Side-chain replacements in a minibinder against a DUF2487 family protein

The starting design is a 72-residue minibinder that rests its first two helices, and the loop between them, against a DUF2487 family protein. Every structure and binding outcome here comes from computation rather than experiment.

Target sequence: MLFNHNDLMLLNDQIEYIDTAIIPAIPANYSARLLDIADQYEMIQYVTLGAEQQFKGRLLVLPPVQILSDYDPTGLIDTQLKEYGFKNIVVVCPQTLPIDADNVHKVDIIPLASMDNEMKQEFIQDNVKSLMKFIVTLWNK

Starting design: SRIEKLMQKLLDSDVFSVEMFRLLNKVYLVARDNPEVGRSVDLQIDAMRILGKEMGVSKKDVESLMDMLRKK

A model of the two together, with the target as the first chain:
């Protein structure tokens, strides 16, 4: 389930089945190198959306959350999602981003622009599989 | 669930493919929505065979999943 009107119209009837929400989180400092922010954004989006495609009928992927140096809304969003009825909340973020949450999956960020398309796709697929393993391990607890 | 444990086993195996995982996820949804299927490995195998054919998953890959589901 993606964060759009048509998908979310089904959520109230499916909340007991869509039991896991994904919070994609990226660092945002627009006074720094924008290419570094873009690489992190793209990689986190490829990984979280890639996992959602494999788990159709079980995941909601939220819009990406920007983490500023003095503002981290992930704790509030986690609480709101639990109150809505999601059983599991998973934050997916770059390895370097310190997030204090119950379930955090770290993604290694490598500059995607330095890779050819075949290397890029393999790297993305490996990280999608890593997130899939994290989620399935969480479900089997 | 047994199917969720199989998802983990498939992810760790040498035979993993996206097509196999998507099939296994659809069998999970059938077993979740139909308690009689959720309680019966034989019905889960039947669902896997039917859905595998509909999704165009290779016979070899369907048989591998069926064998893995039969194993405890």
């Amino acid at each position: 389930m993606l964060f759009n009107h048509n998908d979310l119209m089904l959520l109230n009837d499916q909340i007991e089945y869509i039991d896991t929400a994904i919070i994609p989180a990226i660092p945002a400092n627009y006074s720094a190198r924008l290419l570094d922010i873009a690489d992190q954004y793209e990689m986190i989006q490829y990984v979280t959306l890639g996992a959602e495609q494999q788990f159709k009928g079980r995941l909601l992927v939220l819009p990406p959350v920007q983490i500023l140096s003095d503002y981290d809304p992930t704790g509030l969003i986690d609480t709101q999602l639990k109150e809505y009825g999601f059983k599991n909340i998973v934050v997916v973020c770059p390895q370097t981003l310190p997030i204090d949450a119950d379930n955090v999956h770290k993604v290694d960020i490598i500059p995607l622009a330095s890779m050819d398309n075949e290397m890029k796709q393999e790297f993305i697929q490996d990280n999608v599989k890593s997130l899939m393993k994290f989620i399935v391990t969480l479900w089997n607890k | 669930s047994r199917i969720e444990k199989l998802m983990q086993k498939l992810l760790d195996s040498d035979v993993f493919s996206v097509e196999m995982f998507r099939l296994l996820n659809k069998v999970y949804l059938v077993a979740r929505d139909n308690p009689e299927v959720g309680r019966s490995v034989d019905l889960q195998i039947d669902a896997m065979r039917i859905l595998g054919k509909e999704m165009g998953v290779s016979k070899k890959d369907v048989e591998s999943l069926m064998d893995m589901l039969r194993k405890k």

On binder helix 1, M7, Q8 and L11 lie along the target helix spanning K129 to N140, while E4 and D12 form salt bridges with target R58 and K133, respectively. From the binder's loop, F16 leans on target K129 and M132. On helix 2, F21 sits against target Q54, F55 and M132, R22 hydrogen-bonds to Q54, and N25, Y28 and R32 follow the target loop from F55 to R58.

Each design is made from, and compared with, the best so far, called the reference. Initially this is the starting design.

Problem. Is K5Y expected to increase the binder's affinity for the target?

Solution. No; a decrease is expected. The lysine on helix 1 only grazes target N140, and the tyrosine cannot be placed with confidence, so the contacts leave the loss unexplained. K5 stays.

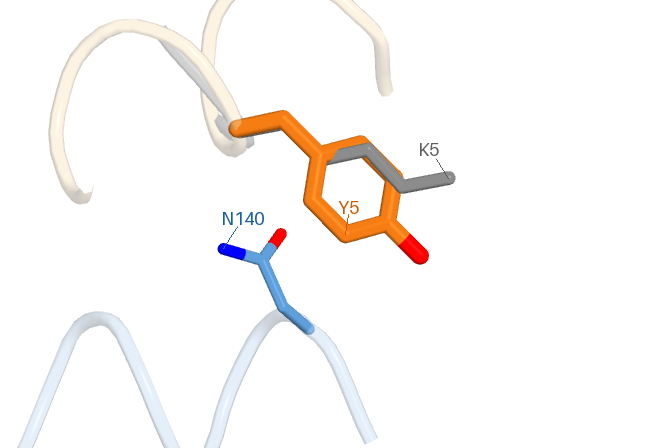
K5Y beside target N140, with the old side chain in gray, the new one in orange and the target residue in blue. Each close-up shows one of several predicted models, with close polar atoms joined by dashes; the text follows the consensus of the predictions, so the two can differ.

Problem. Would the Y28E design bind the target less well than the reference?

Solution. No, it is predicted to bind far better. The tyrosine on helix 2 lies against target R58 and hydrogen-bonds to it, whereas the glutamate hardly reaches it. Elsewhere, binder L29 now packs against R58, binder E4 against target W139 and binder F21 against target V136, though L11 loses its backbone hydrogen bond to target K129. Removing the bulky ring may let the binder settle more snugly, and a negative charge plausibly suits the nearby arginine. This design becomes the reference.

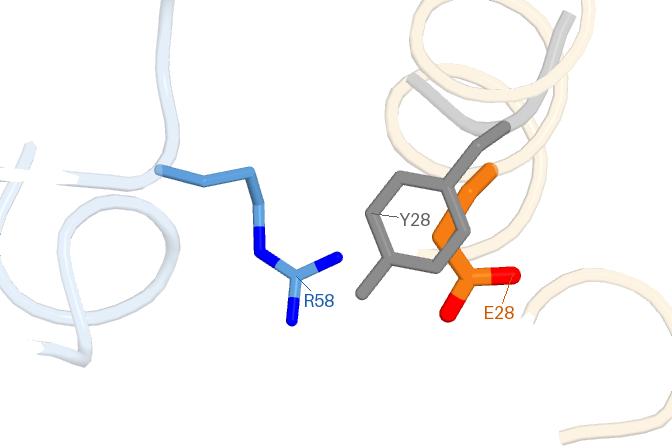
Y28E and target R58.

Problem. Would you expect R32D to destabilise the binder–target complex?

Solution. Yes, the complex is predicted to be much less stable. In the reference, this helix 2 arginine forms a salt bridge with target D19, hydrogen-bonds to the backbone of target E16 and rests on target Y17. Aspartate keeps only the Y17 contact. It removes a positive charge from beside target R58, but probably pays more for the lost bonds and for facing the acidic D19. R32 stays.

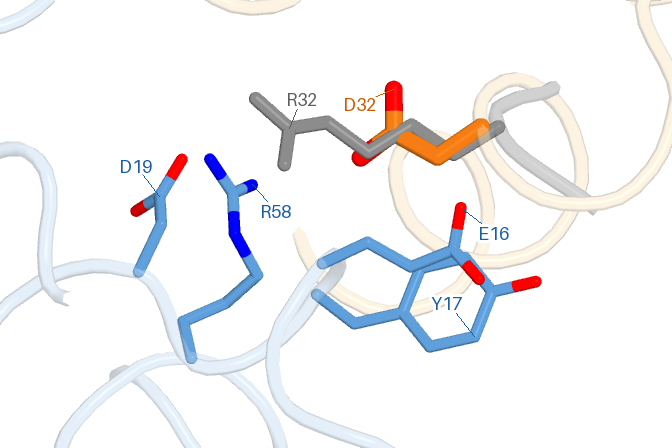
R32D among target E16, Y17, D19 and R58.

Problem. Is K5T expected to raise affinity for the target?

Solution. No; affinity is expected to fall. Threonine, like lysine, merely brushes target N140, so the contacts offer no reason. Both threonine and tyrosine favor helices less than lysine does, which could account for the two results. The reference is unchanged.

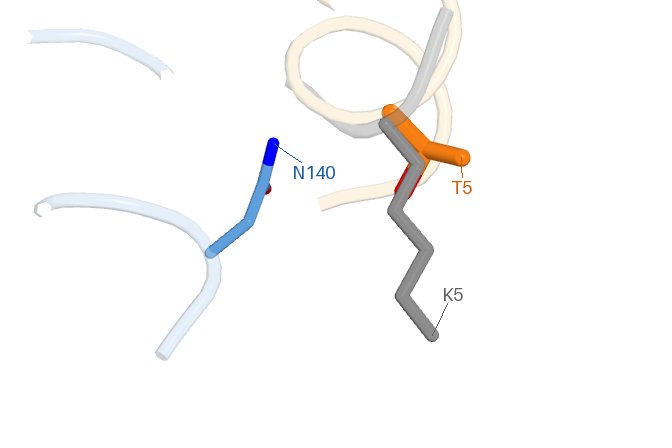
K5T near target N140.

Problem. Would the R22Q design bind less well than the reference?

Solution. No, it is predicted to bind about as well. Glutamine preserves the hydrogen bond from helix 2 to target Q54. It gives up the arginine's packing on that residue, but binder V18 gains such a contact. A positive charge therefore seems unnecessary here. With no clear gain, the replacement is not carried forward.

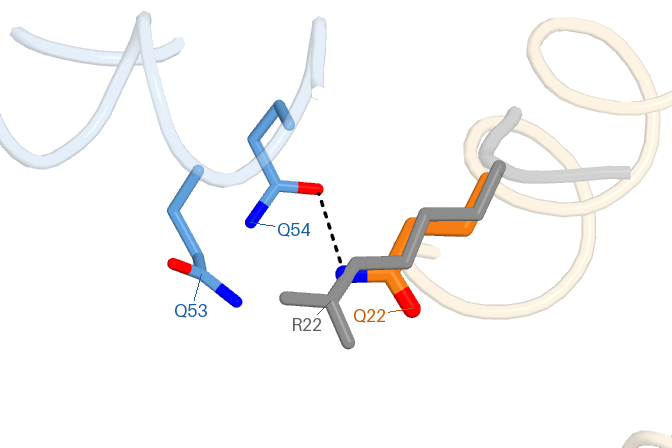
R22Q with target Q53 and Q54.

Problem. Would you expect N25H to destabilise the complex?

Solution. Yes, a large loss of stability is predicted. The asparagine on helix 2 lies against target F55 and hydrogen-bonds to the backbone of target K56. The histidine has no reliable modelled position, so it is only a guess that its ring fits poorly where a compact amide sits. N25 stays.

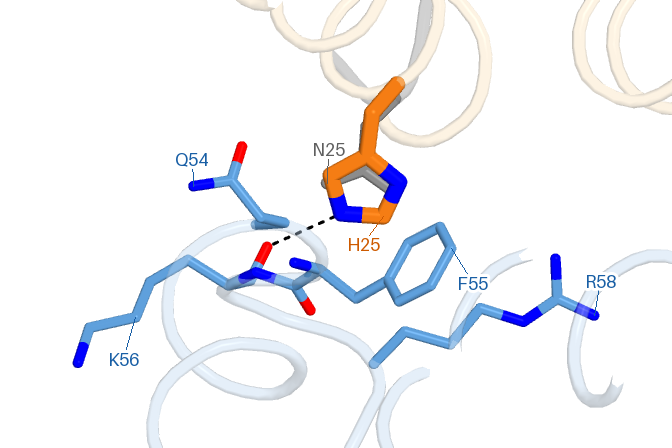
N25H alongside target Q54, F55, K56 and R58.

Problem. Is L11Q expected to increase affinity?

Solution. No; a large decrease is expected. The leucine on helix 1 nestles among target K129, M132, K133 and V136. Glutamine keeps the last two and adds a hydrogen bond to target T137, but leaves K129 and M132, while binder Q8 loses its hold on V136 and T137. Some new packing elsewhere does not compensate. This patch, formed by nonpolar residues and lysine stems, appears to need a hydrophobic partner. L11 is retained.

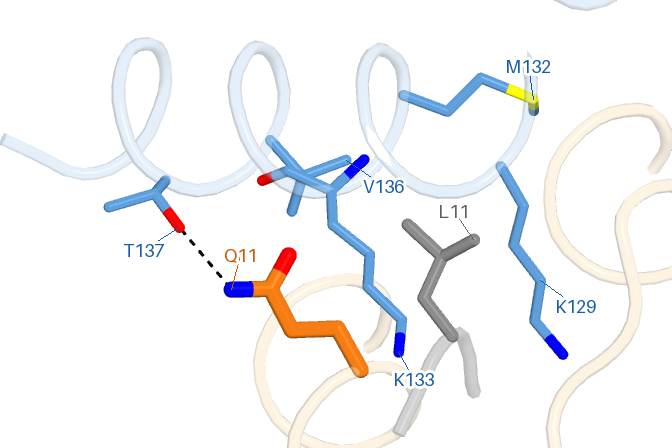
L11Q against target K129, M132, K133, V136 and T137.

Problem. Would the R22D design bind the target less well than the reference?

Solution. Yes, far less well, according to the prediction. Aspartate scarcely contacts target Q54, losing both the arginine's hydrogen bond and its packing, and binder F21 comes away from target Q54 and V136. Since glutamine is tolerated here, the likely trouble is aspartate's short reach, perhaps together with its negative charge. R22 stays.

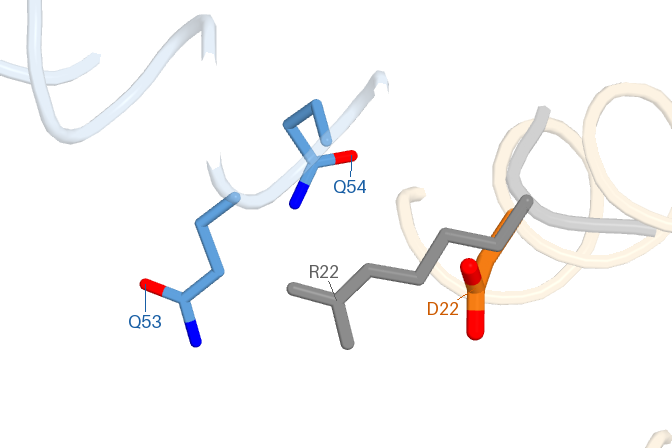
R22D with target Q53 and Q54.

Problem. Would you expect V18F to destabilise the binder–target complex?

Solution. No, the complex is predicted to be much more stable. The valine on helix 2 only skims target Q54, but phenylalanine packs against target Q54, Q125 and M132. The larger ring appears to fill space between two target helices, extending the hydrophobic cluster around M132. This design, carrying Y28E and V18F, becomes the reference.

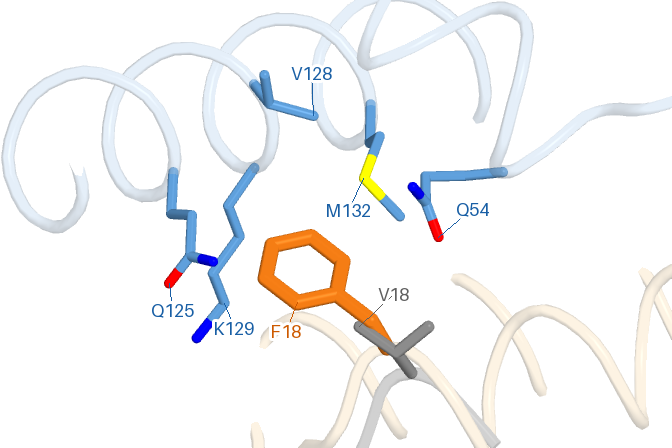
V18F among target Q54, Q125, V128, K129 and M132.

Problem. Is R22S expected to strengthen binding?

Solution. No; weaker binding is expected. Serine still hydrogen-bonds to target Q54 but lacks the arginine's packing. Glutamine shows the same pattern without a penalty, albeit in the earlier reference, so the bond alone does not explain the results. Length may matter, as may serine's weaker preference for a helix. The reference keeps R22.

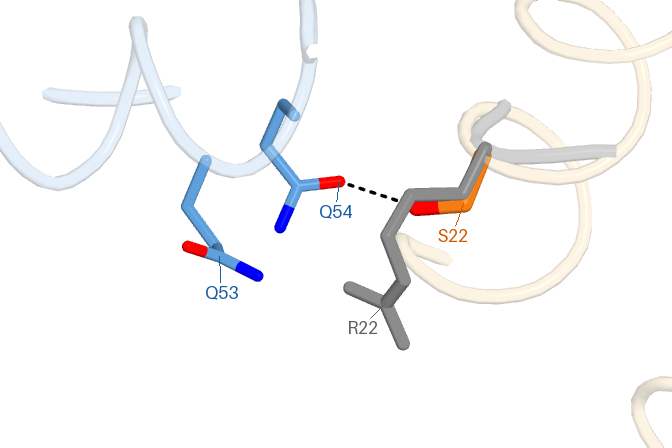
R22S beside target Q53 and Q54.

Problem. Would the E4N design bind less well than the reference?

Solution. No, its computed binding is about the same. On helix 1, asparagine trades the glutamate's salt bridge with target R58 for a hydrogen bond and keeps the backbone hydrogen bond to target N140. Packing against target W139 disappears, as do contacts from binder L29 to target G57 and from binder R32 to target E16. A neutral polar partner for R58 seems sufficient, but brings no advantage, and E4 stays.

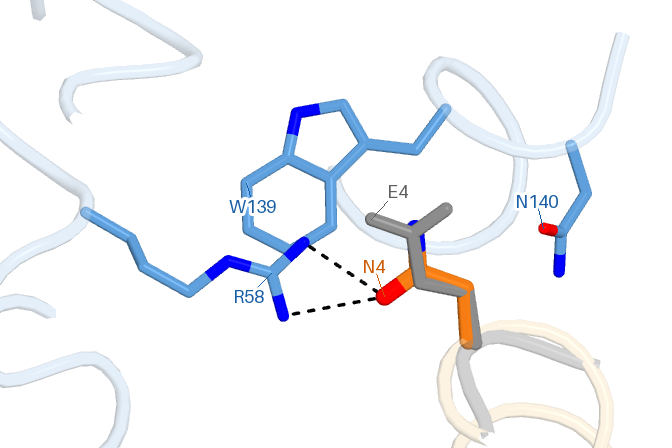
E4N with target R58, W139 and N140.

Problem. Would you expect D12W to make the complex less stable?

Solution. Yes, the modelled complex is destabilised. In the current reference, this helix 1 aspartate makes only glancing contact with target K133. Tryptophan packs against that lysine, but binder Q8 loses its hydrogen bond to target T137, and binder M7 moves from target V136 to F55. The large ring may gain its contact by unsettling the rest of the helix. D12 stays.

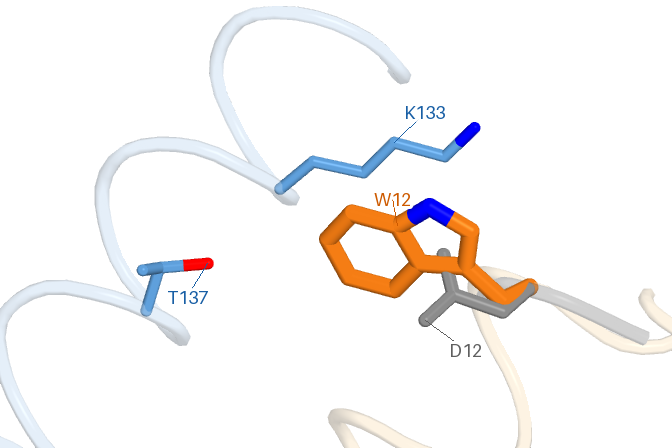
D12W near target K133 and T137.

Problem. Is D33R expected to increase the binder's affinity?

Solution. No; no real change is expected. The aspartate on helix 2 hydrogen-bonds to target Y17, and arginine lies against that residue instead. Meanwhile target R58 gains a salt bridge with binder E28 and packing from binder R32. These exchanges seem to balance, suggesting that position 33 accepts either charge. The reference stands.

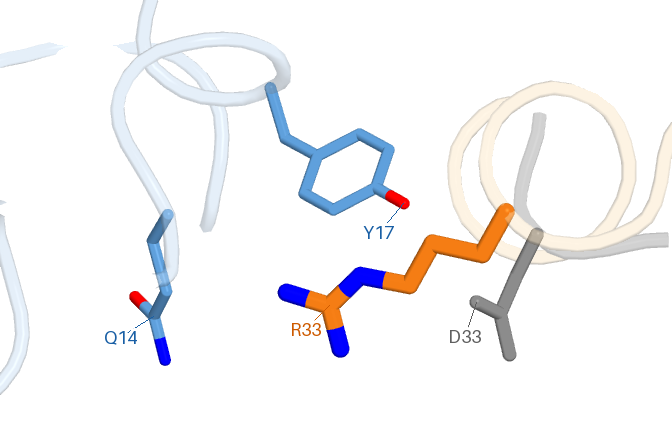
D33R with target Q14 and Y17.

Problem. Would the F21M design bind the target less well than the reference?

Solution. No, it is predicted to bind about equally well. The phenylalanine on helix 2 meets target Q54, F55, M132 and V136, of which methionine keeps F55 and M132. Binder M7 picks up target F55 and W139, and binder F18 picks up target V128, although binder F16 loses M132. A flexible hydrophobic side chain apparently serves when its neighbours share the packing. F21 stays.

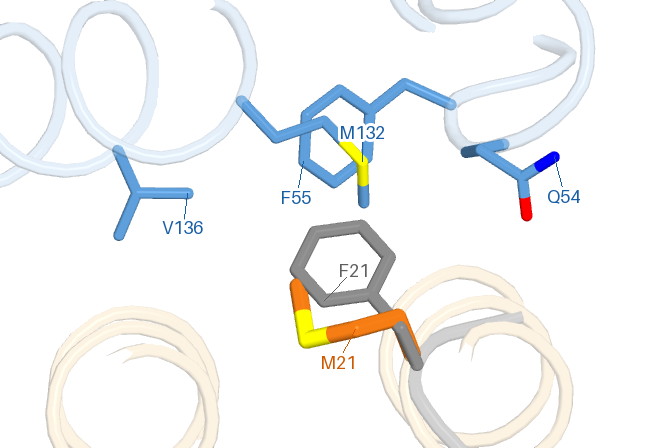
F21M against target Q54, F55, M132 and V136.

Problem. Would you expect N25K to destabilise the complex?

Solution. Yes, the prediction is for a much less stable complex. Lysine keeps both the packing on target F55 and the hydrogen bond to the K56 backbone, so the local contacts do not explain it. Farther off, binder L11, F16 and F21 lose target K129, M132 and V136, respectively, though binder F18 and E28 gain contacts. Accommodating a longer side chain may shift the hydrophobic core of the interface, and a size limit would fit histidine's result too. N25 is retained.

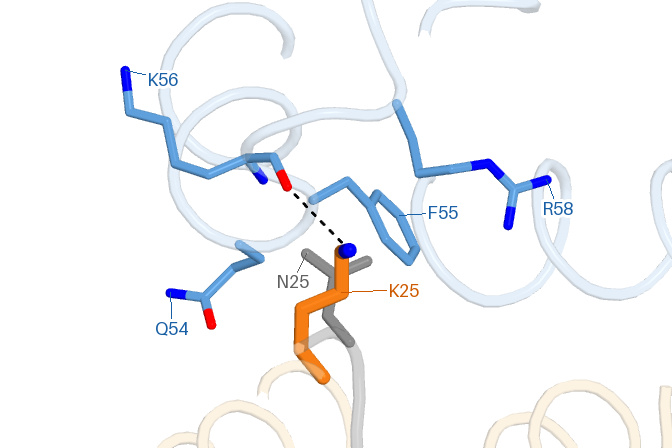
N25K alongside target Q54, F55, K56 and R58.

Problem. Is Q8L expected to raise affinity for the target?

Solution. No; affinity is expected to stay about level. On helix 1, leucine keeps the glutamine's packing against target V136 and adds target K133, but cannot make its hydrogen bonds to target T137 and N140. Binder L11 regains a backbone hydrogen bond to target K129. The gains plausibly offset the losses, and Q8 stays.

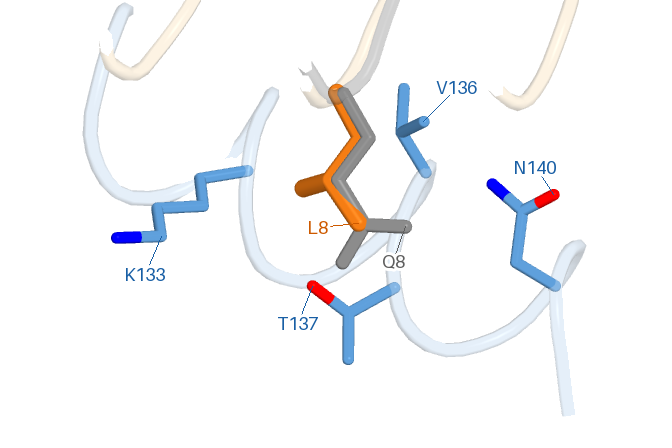
Q8L with target K133, V136, T137 and N140.

Problem. Would the F16L design bind less well than the reference?

Solution. Yes, it is predicted to bind far less well. From the binder's loop, phenylalanine rests on target K129 and M132, whereas leucine just grazes K129. Binder L11 also loses K129, and new packing by binder F18 on target V128 and K129 does not make up the difference. Hydrophobicity alone seems insufficient without the ring's reach and broad face. F16 stays.

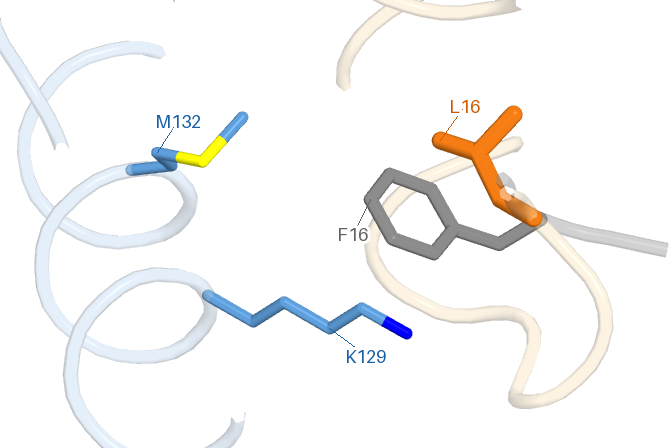
F16L beside target K129 and M132.

Problem. Would you expect S1D to destabilise the binder–target complex?

Solution. No, predicted stability stays about the same. At the binder's amino terminus, serine and aspartate each make only marginal contact with target N140, so there is probably little to gain or lose. The replacement is not carried forward.

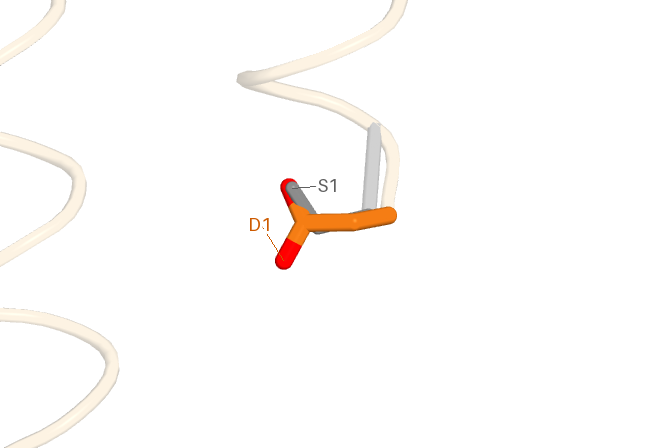
S1D, with no target residue close enough to be drawn.

The best design of the series carries Y28E and V18F. It is predicted to bind far better than the starting design, and its interface is modelled with confidence.

Final design: SRIEKLMQKLLDSDVFSFEMFRLLNKVELVARDNPEVGRSVDLQIDAMRILGKEMGVSKKDVESLMDMLRKK

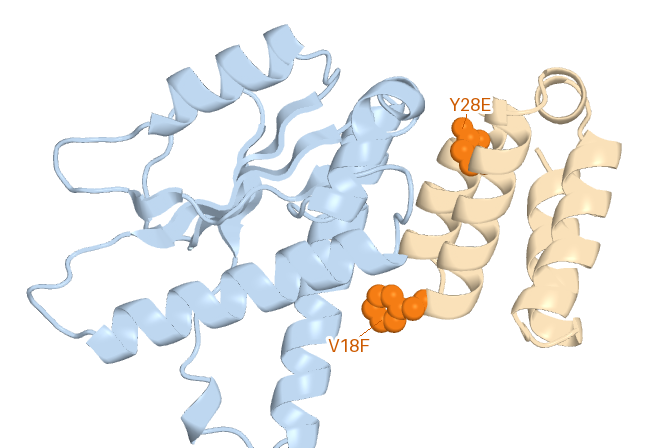
The whole final complex, with the target in pale blue, the binder in pale orange and the side chains changed by Y28E and V18F as orange spheres.

For this target, the predictions favor a hydrophobic cluster around target M132, supplied by leucine at binder position 11, phenylalanines at 16 and 18, and phenylalanine or methionine at 21. Along the rest of helix 2, they favor a long hydrogen-bonding side chain at 22 for target Q54, a compact asparagine at 25 for the target K56 backbone, glutamate over tyrosine at 28 near target R58, and arginine at 32 facing target D19. Binder positions 1, 4, 8 and 33 each tolerate the one alternative tried.

The predictions weigh most heavily against a polar residue at binder position 11, a smaller one at 16, a larger one at 25 and aspartate at 22 or 32. They also disfavor serine at 22, tryptophan at 12, and tyrosine or threonine in place of the lysine at 5.